# Side-chain swaps in a minibinder against a MoaD/ThiS family protein

The target is a MoaD/ThiS family protein from the TACK group of archaea. The site spans several of its strands and the neighbouring loops.

Target sequence: MRETIKVSIAGDDVELPANTRLSDLYDLLGFSRWEILLLINGKPCSDDRYLEEGDLITWIRITYHESPVRDG

Starting minibinder, 84 residues: MWERVGVIAAKDSPVYIVVERDKDTGIFRATLYEVRDGRRFIIQRVEAESFNDAAAEVILKAKRYYPSPAFERFWQDLLARANQ

Structure prediction before any mutation:
């Protein structure tokens, strides 16, 4: 029997391996690493954080993926 | 050798975050700016090993050490658009 945890992603229950890290979710959600900022329970946290049973995961969008309006 | 790699902004907010990456080291730097009276101020700046860590830390430090009304409105506007 595989060890799994249940988390909420944008309001949907998702079952994931117990050793899943926050940074593992970019591919699952179909985003690049610089496209969104992932939140756990409404708070930003390290990409290296392991997910825990009952975590509520949401994201906010990065407005731009490159230089601000003024190019450097 | 900092290269700009992302901006976190909200509509009509004088507050925004610029994330940069050092081309030589791969370290990320996030700077929280506030524009007041046509001038741009550095409110917080952090470095971290990843984009997410830099962005997260600069937000958390701003919340702890510089919780201005403009910053709080900026953050709440971002949260209101979560998952979109």
């Amino acid at each position: 029997m595989r060890e799994t945890i249940k988390v909420s992603i944008a309001g949907d229950d998702v079952e994931l391996p117990a050793n899943t890290r926050l940074s593992d979710l970019y591919d699952l959600l179909g985003f690049s690493r610089w496209e969104i900022l992932l939140l756990i329970n409404g708070k930003p946290c390290s990409d290296d954080r392991y997910l825990e049973e009952g975590d509520l995961i949401t994201w906010i969008r990065i407005t731009y993926h490159e230089s601000p309006v003024r190019d450097g | 050798m900092w290269e700009r790699v992302g901006v976190i902004a909200a509509k009509d907010s004088p507050v925004y975050i610029v994330v940069e990456r050092d081309k030589d080291t791969g370290i990320f730097r996030a700077t929280l700016y506030e524009v007041r009276d046509g001038r741009r101020f550095i409110i917080q700046r952090v470095e971290a090993e990843s984009f997410n860590d830099a962005a997260a830390e600069v937000i958390l430090k701003a919340k702890r050490y510089y919780p201005s009304p403009a910053f709080e409105r900026f953050w709440q506007d971002l949260l209101a658009r979560a998952n979109q």

The target offers nonpolar surface at Trp34, Pro44, Ile60 and Ile62, and a polar, acidic loop at Ser46, Asp47 and Asp48. All structures and outcomes here come from computation, not from experiment. Each mutant is made from, and compared with, the current lead, initially the starting design.

## p.Phe28Met

What is the expected effect of p.Phe28Met on binding?

Prediction: Likely impaired. Phe28, on the binder's third strand, rests against target Trp34, whereas methionine finds no lasting partner. The tryptophan may prefer an aromatic neighbour.

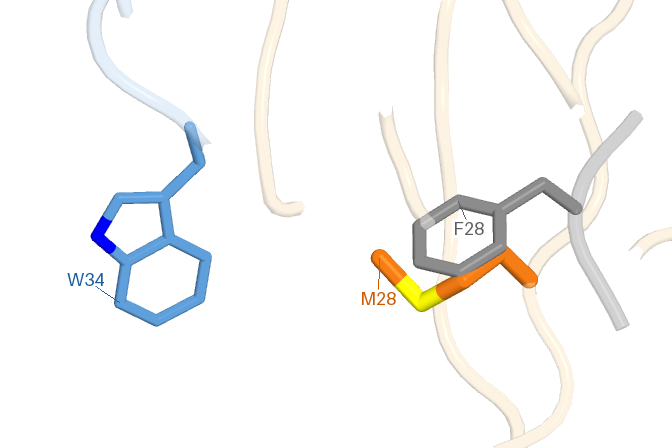
The p.Phe28Met swap, with the old side chain gray, the new one orange and target Trp34 blue. Each close-up shows one of several predicted models, with close polar atoms joined by dashes; the discussion ignores those that don't recur across predictions.

## p.Leu60Tyr/p.Ala82Trp

Does p.Leu60Tyr/p.Ala82Trp compromise binding?

Prediction: Yes, severely. Leu60, in the binder's first helix, meets target Pro44, while loop residue Ala82 grazes target Thr58, Trp59 and Ile60. The mutant cannot be placed reliably. Crowding is plausible, but either ring could be responsible.

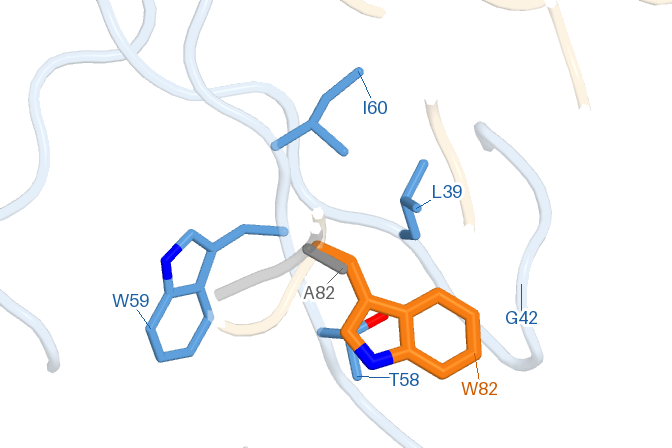
The p.Ala82Trp swap near target Thr58, Trp59 and Ile60.

## p.Asn52His/p.Leu78Trp

How does p.Asn52His/p.Leu78Trp look for binding?

Prediction: Very poor; binding deteriorates sharply. Binder Asn52, in the first helix, hydrogen-bonds to target Asp47 and the Cys45 backbone. Leu78, in the second, touches target Ile60. Both replacements are bulkier, but no dependable complex emerges to show which matters.

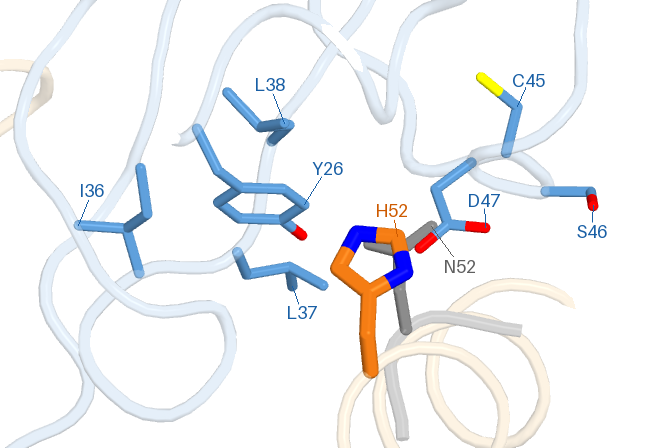
The p.Asn52His swap near target Tyr26, Leu38, Cys45 and Asp47.

## p.Asp53Leu

Does the p.Asp53Leu mutant hold onto the target as well as before?

Prediction: No, it holds on less well. Asp53, in the binder's first helix, hydrogen-bonds to target Ser46 and the Asp47 backbone, though it lies near the like charge of target Asp48. Leucine merely leans on Ser46. Losing the hydrogen bonds apparently outweighs any relief from repulsion.

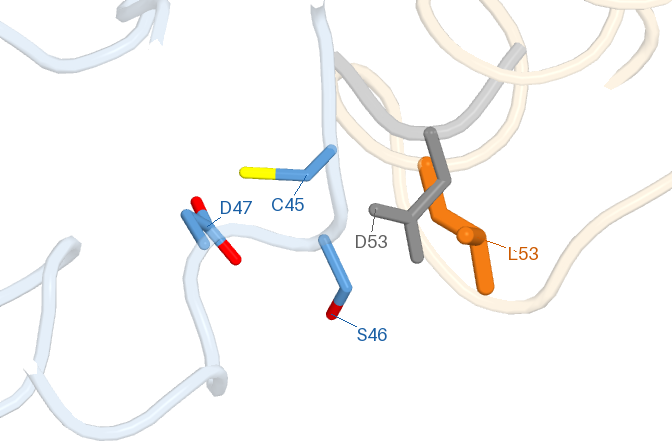
The p.Asp53Leu swap beside target Cys45, Ser46 and Asp47.

## p.Ala56Leu/p.Leu60Lys

Is p.Ala56Leu/p.Leu60Lys a good or bad idea for binding?

Prediction: A bad idea; binding drops steeply. From the binder's first helix, Ala56 fits against target Pro44 and Cys45, and Leu60 also covers Pro44. The mutant's placement is uncertain. Leucine may overfill a tight space, or lysine may bring charge to a nonpolar contact.

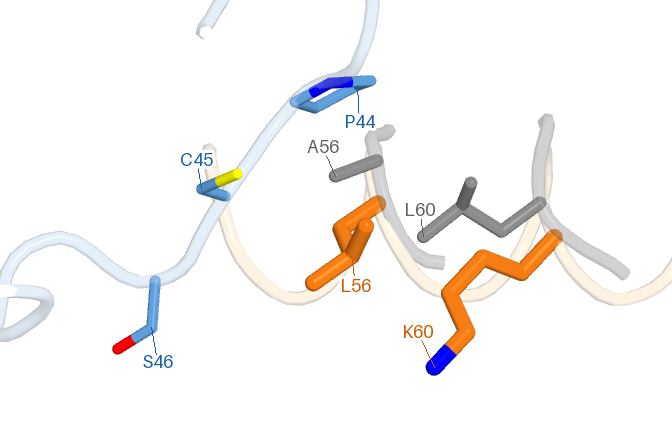
The p.Ala56Leu/p.Leu60Lys swaps beside target Pro44, Cys45 and Ser46.

## p.Asp53His/p.Leu78Phe

Should we expect p.Asp53His/p.Leu78Phe to leave binding intact, or change it?

Prediction: Change it, much for the worse. Rings replace binder Asp53, which bonds to the target's acidic loop, and Leu78, which meets target Ile60. Either could fit poorly, but there is no trustworthy arrangement to inspect.

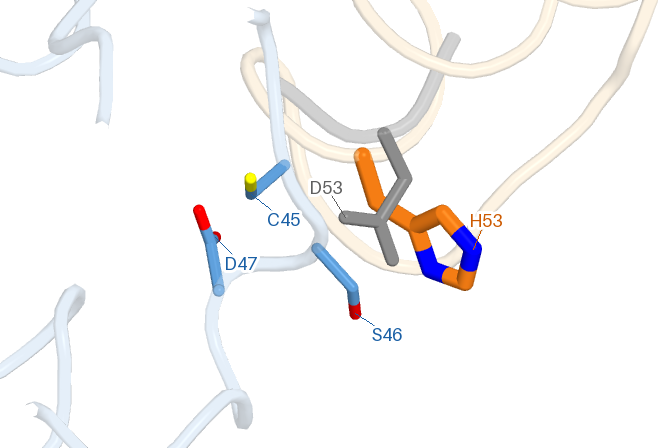
The p.Asp53His swap beside target Cys45, Ser46 and Asp47.

## p.Gly6Arg/p.Val7Leu

What binding outcome should we expect from p.Gly6Arg/p.Val7Leu?

Prediction: Likely weaker than the current lead. On the binder's first strand, Gly6 only brushes target Ile62 and Tyr64, whereas arginine contacts Trp34 and bonds to its backbone. Binder Val7 touches target Tyr64 and pairs backbone to backbone with Thr63, whereas leucine meets Glu66 and Pro68 instead. Binder Ala9 also loses its bond to Thr63. The new contacts seem not to repay the disturbed strand pairing.

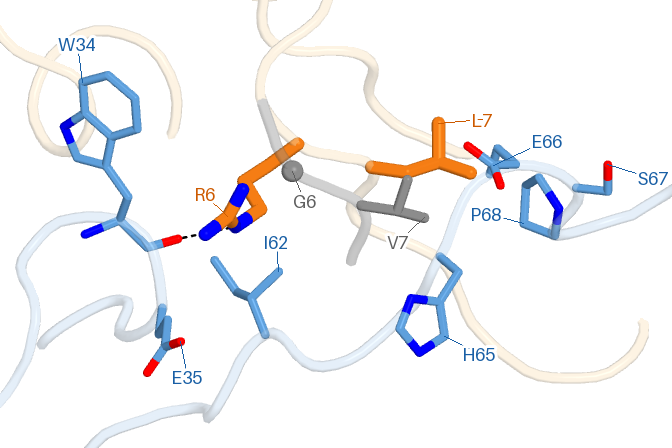
The p.Gly6Arg/p.Val7Leu swaps near target Trp34, Ile62, Glu66 and Pro68.

## p.Arg4Asn/p.Trp75Val

Does p.Arg4Asn/p.Trp75Val compromise binding?

Prediction: Yes, greatly. Arg4, on the binder's first strand, lies against target Pro68, and Trp75, in its second helix, spans target Pro44 and Ile60. Valine is probably too small to bridge them, but the mutant has no reliable placement and neither swap is tested alone.

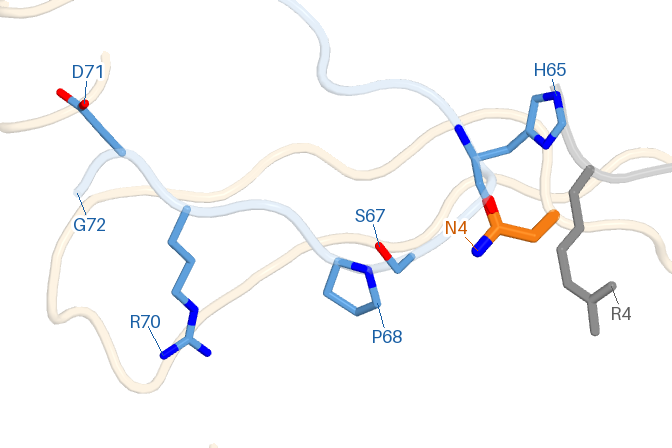
The p.Arg4Asn swap near target His65, Ser67 and Pro68.

## p.Asp53Phe

How does binding look with p.Asp53Phe?

Prediction: Poor; binding deteriorates. Like leucine, phenylalanine keeps contact with target Ser46 but gives up the hydrogen bonds to that loop. This again suggests that binder position 53 needs a polar group.

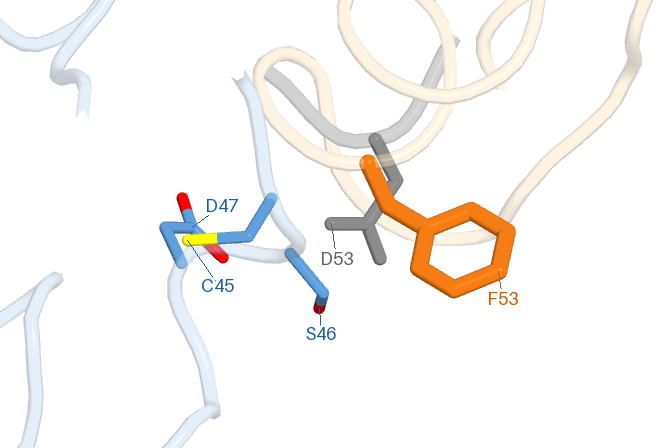
The p.Asp53Phe swap beside target Cys45, Ser46 and Asp47.

## p.Val5Leu/p.Asn83Asp

Does the p.Val5Leu/p.Asn83Asp mutant keep its grip?

Prediction: No, it holds on far less well. Binder position 5 touches target Trp34 with either side chain. Asn83, near the binder's end, nestles against target Ala10, Thr58 and Trp59 and bonds to the Trp59 backbone. Aspartate keeps none of this, and binder Gln84 loses its bond to target Arg61. The released tail is the likelier cause, though the swaps are not separated.

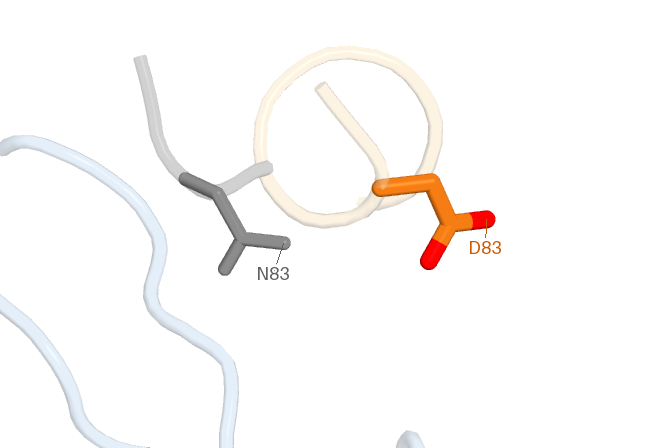
The p.Asn83Asp swap, with the old binder laid onto the new pose and no target residue close enough to draw.

## p.Leu78Pro

What about p.Leu78Pro: good or bad for binding?

Prediction: Bad; binding falls sharply. Binder Leu78 sits against target Ile60, and the mutant yields no convincing complex. Proline lacks the backbone amide hydrogen that a helix uses, so it probably distorts the second helix.

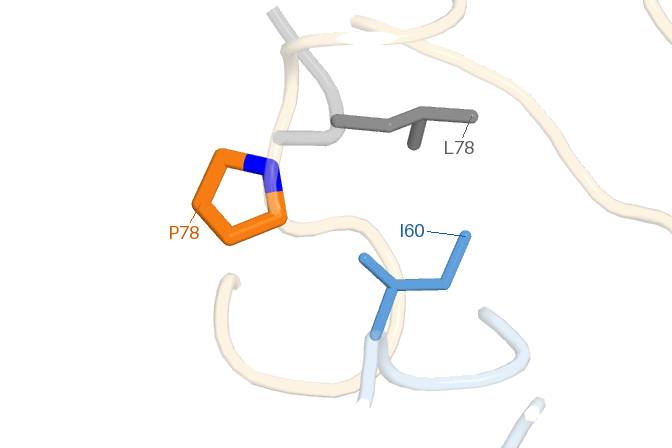
The p.Leu78Pro mutant laid onto the earlier design's pose, beside target Ile60.

## p.Ser50Thr/p.Asn52Gln

Should p.Ser50Thr/p.Asn52Gln leave binding intact, or change it?

Prediction: Change it, for the better. Binder loop residue Ser50 only skims target Asp47, whereas threonine hydrogen-bonds to it. Glutamine at 52 gives up asparagine's bond to Asp47 but keeps the one to the Cys45 backbone. One carbon longer, it also lies against target Leu38 and bonds to that residue's backbone and to Tyr26. The extra reach plausibly helps, though neither swap earns sole credit. Backbone bonds from binder Ala9 and Gln84 are lost, yet this mutant becomes the current lead.

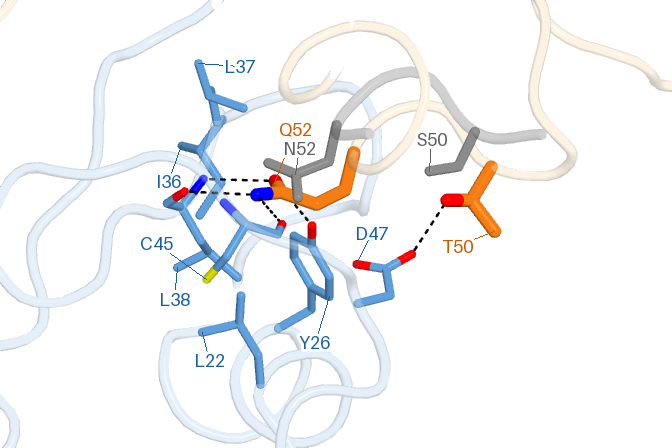
The p.Ser50Thr/p.Asn52Gln swaps near target Tyr26, Leu38, Cys45 and Asp47.

## p.Asp53Asn

What is the expected outcome of p.Asp53Asn?

Prediction: Binding is likely much improved. In the current lead, binder Asp53 lies near the negative charge of target Asp47. Asparagine loses the hydrogen bond to target Ser46 but still touches it, and keeps the bond to the Asp47 backbone. It seems to remove repulsion while preserving a bond that leucine and phenylalanine cannot make. This mutant becomes the current lead, retaining Thr50 and Gln52.

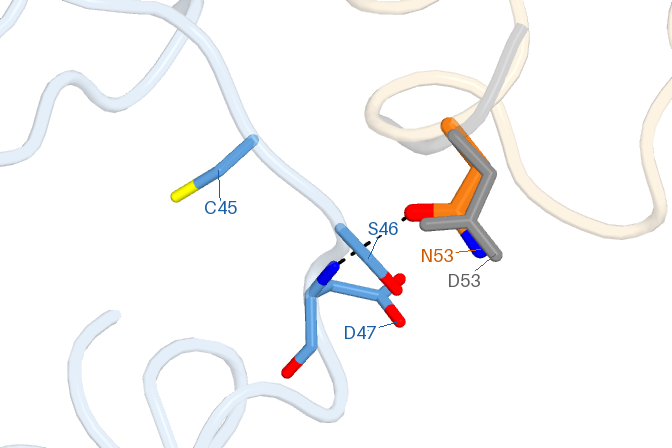
The p.Asp53Asn swap beside target Cys45, Ser46 and Asp47.

## p.Ile59Leu/p.Ala82Tyr

Does p.Ile59Leu/p.Ala82Tyr compromise binding?

Prediction: Yes, badly. Ile59, in the binder's first helix, presses on target Pro44, and Ala82 lightly touches target Thr58 and Trp59. The mutant's position is unresolved. Tyrosine echoes the earlier tryptophan, hinting at limited room around position 82, but neither ring is tried alone.

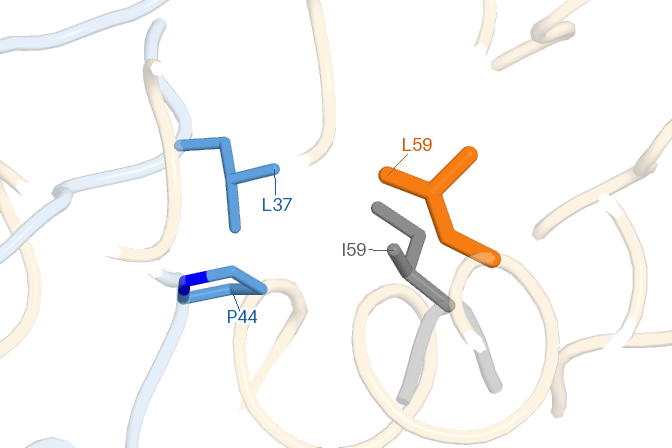
The p.Ile59Leu swap near target Leu37 and Pro44, with the mutant laid onto the earlier design's pose.

## p.Val19Ile/p.Phe51Leu

How does p.Val19Ile/p.Phe51Leu look for binding?

Prediction: Very poor; binding weakens greatly. Val19, on the binder's second strand, has no regular target partner, while Phe51, in the first helix, joins target Trp34 and Ile62. With no credible complex, losing that ring is a reasonable suspect, as is altered packing within the binder.

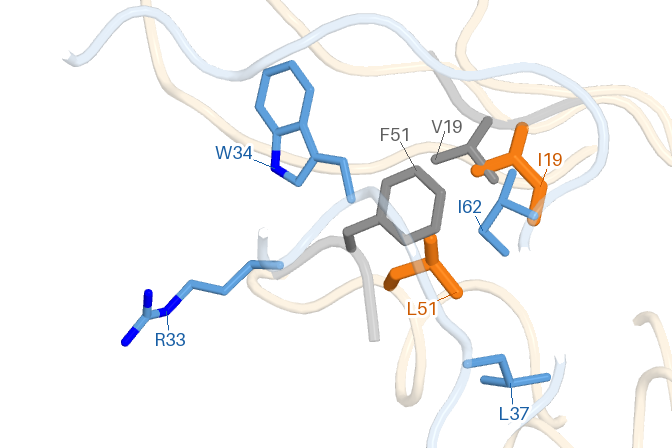
The p.Val19Ile/p.Phe51Leu mutant laid onto the earlier design's pose, near target Trp34 and Ile62.

## p.Gln44Glu

Does the p.Gln44Glu mutant hold on as well as the current lead?

Prediction: No, it holds on less well. On the binder's fourth strand, neither glutamine nor the negatively charged glutamate consistently touches the target. The contacts do not explain this result.

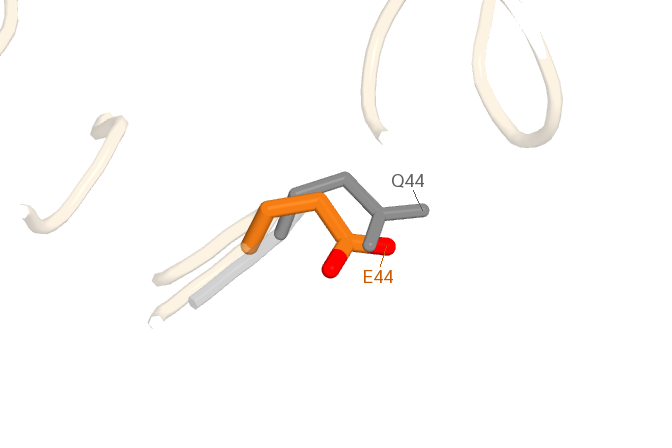
The p.Gln44Glu swap, with no target residue close enough to draw.

## p.Ile8Lys/p.Phe51Met

Is p.Ile8Lys/p.Phe51Met a good or bad idea for binding?

Prediction: A bad idea; binding drops heavily. Binder Ile8, on the first strand, shares target Ile62 with Phe51, which also meets Trp34. Added charge or a lost ring could spoil this nonpolar cluster, though the mutant cannot be positioned with confidence.

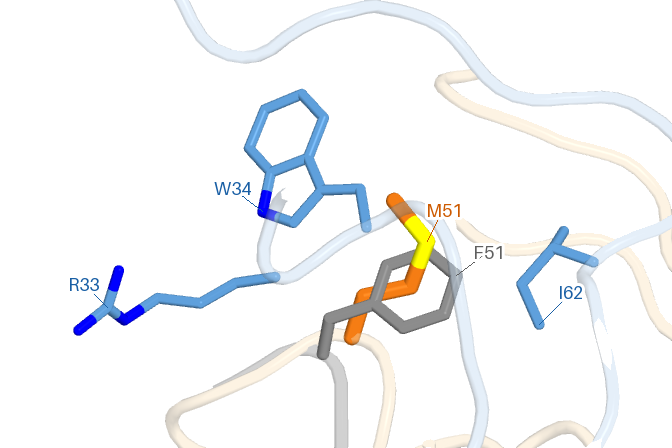
The p.Phe51Met swap near target Arg33, Trp34 and Ile62, with the mutant laid onto the earlier design's pose.

## What this target wants

The best design is p.Ser50Thr/p.Asn52Gln/p.Asp53Asn, predicted to bind far better than the start, with a confidently modelled interface.

Final sequence: MWERVGVIAAKDSPVYIVVERDKDTGIFRATLYEVRDGRRFIIQRVEAETFQNAAAEVILKAKRYYPSPAFERFWQDLLARANQ

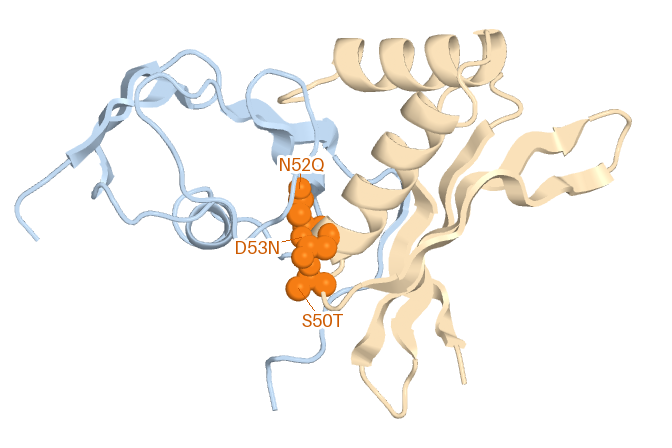
The final complex, target pale blue and binder pale orange, with the p.Ser50Thr/p.Asn52Gln/p.Asp53Asn side chains as orange spheres.

At the target's acidic loop, the predictions favor neutral hydrogen-bonding side chains on the binder: Thr50 for Asp47, Gln52 reaching Tyr26 and the Leu38 and Cys45 backbones, and Asn53 for the Asp47 backbone.

Elsewhere they favor keeping the nonpolar fit. Binder Phe28 and Phe51 meet target Trp34, and binder Ile8 and Phe51 cover Ile62. The binder's small Ala56, with Ile59, Leu60 and Trp75, surrounds target Pro44, while its Trp75 and Leu78 cover Ile60. Backbone pairing along the binder's first strand and Asn83 against target Trp59 complete the interface.

The predictions argue against a negative or purely hydrophobic side chain at binder position 53, methionine at 28, glutamate at 44 and proline at 78. More tentatively, since these swaps come paired, they disfavor extra bulk at 56, 78 and 82, charge at 8, 60 and 83, and losing the rings at 51 and 75.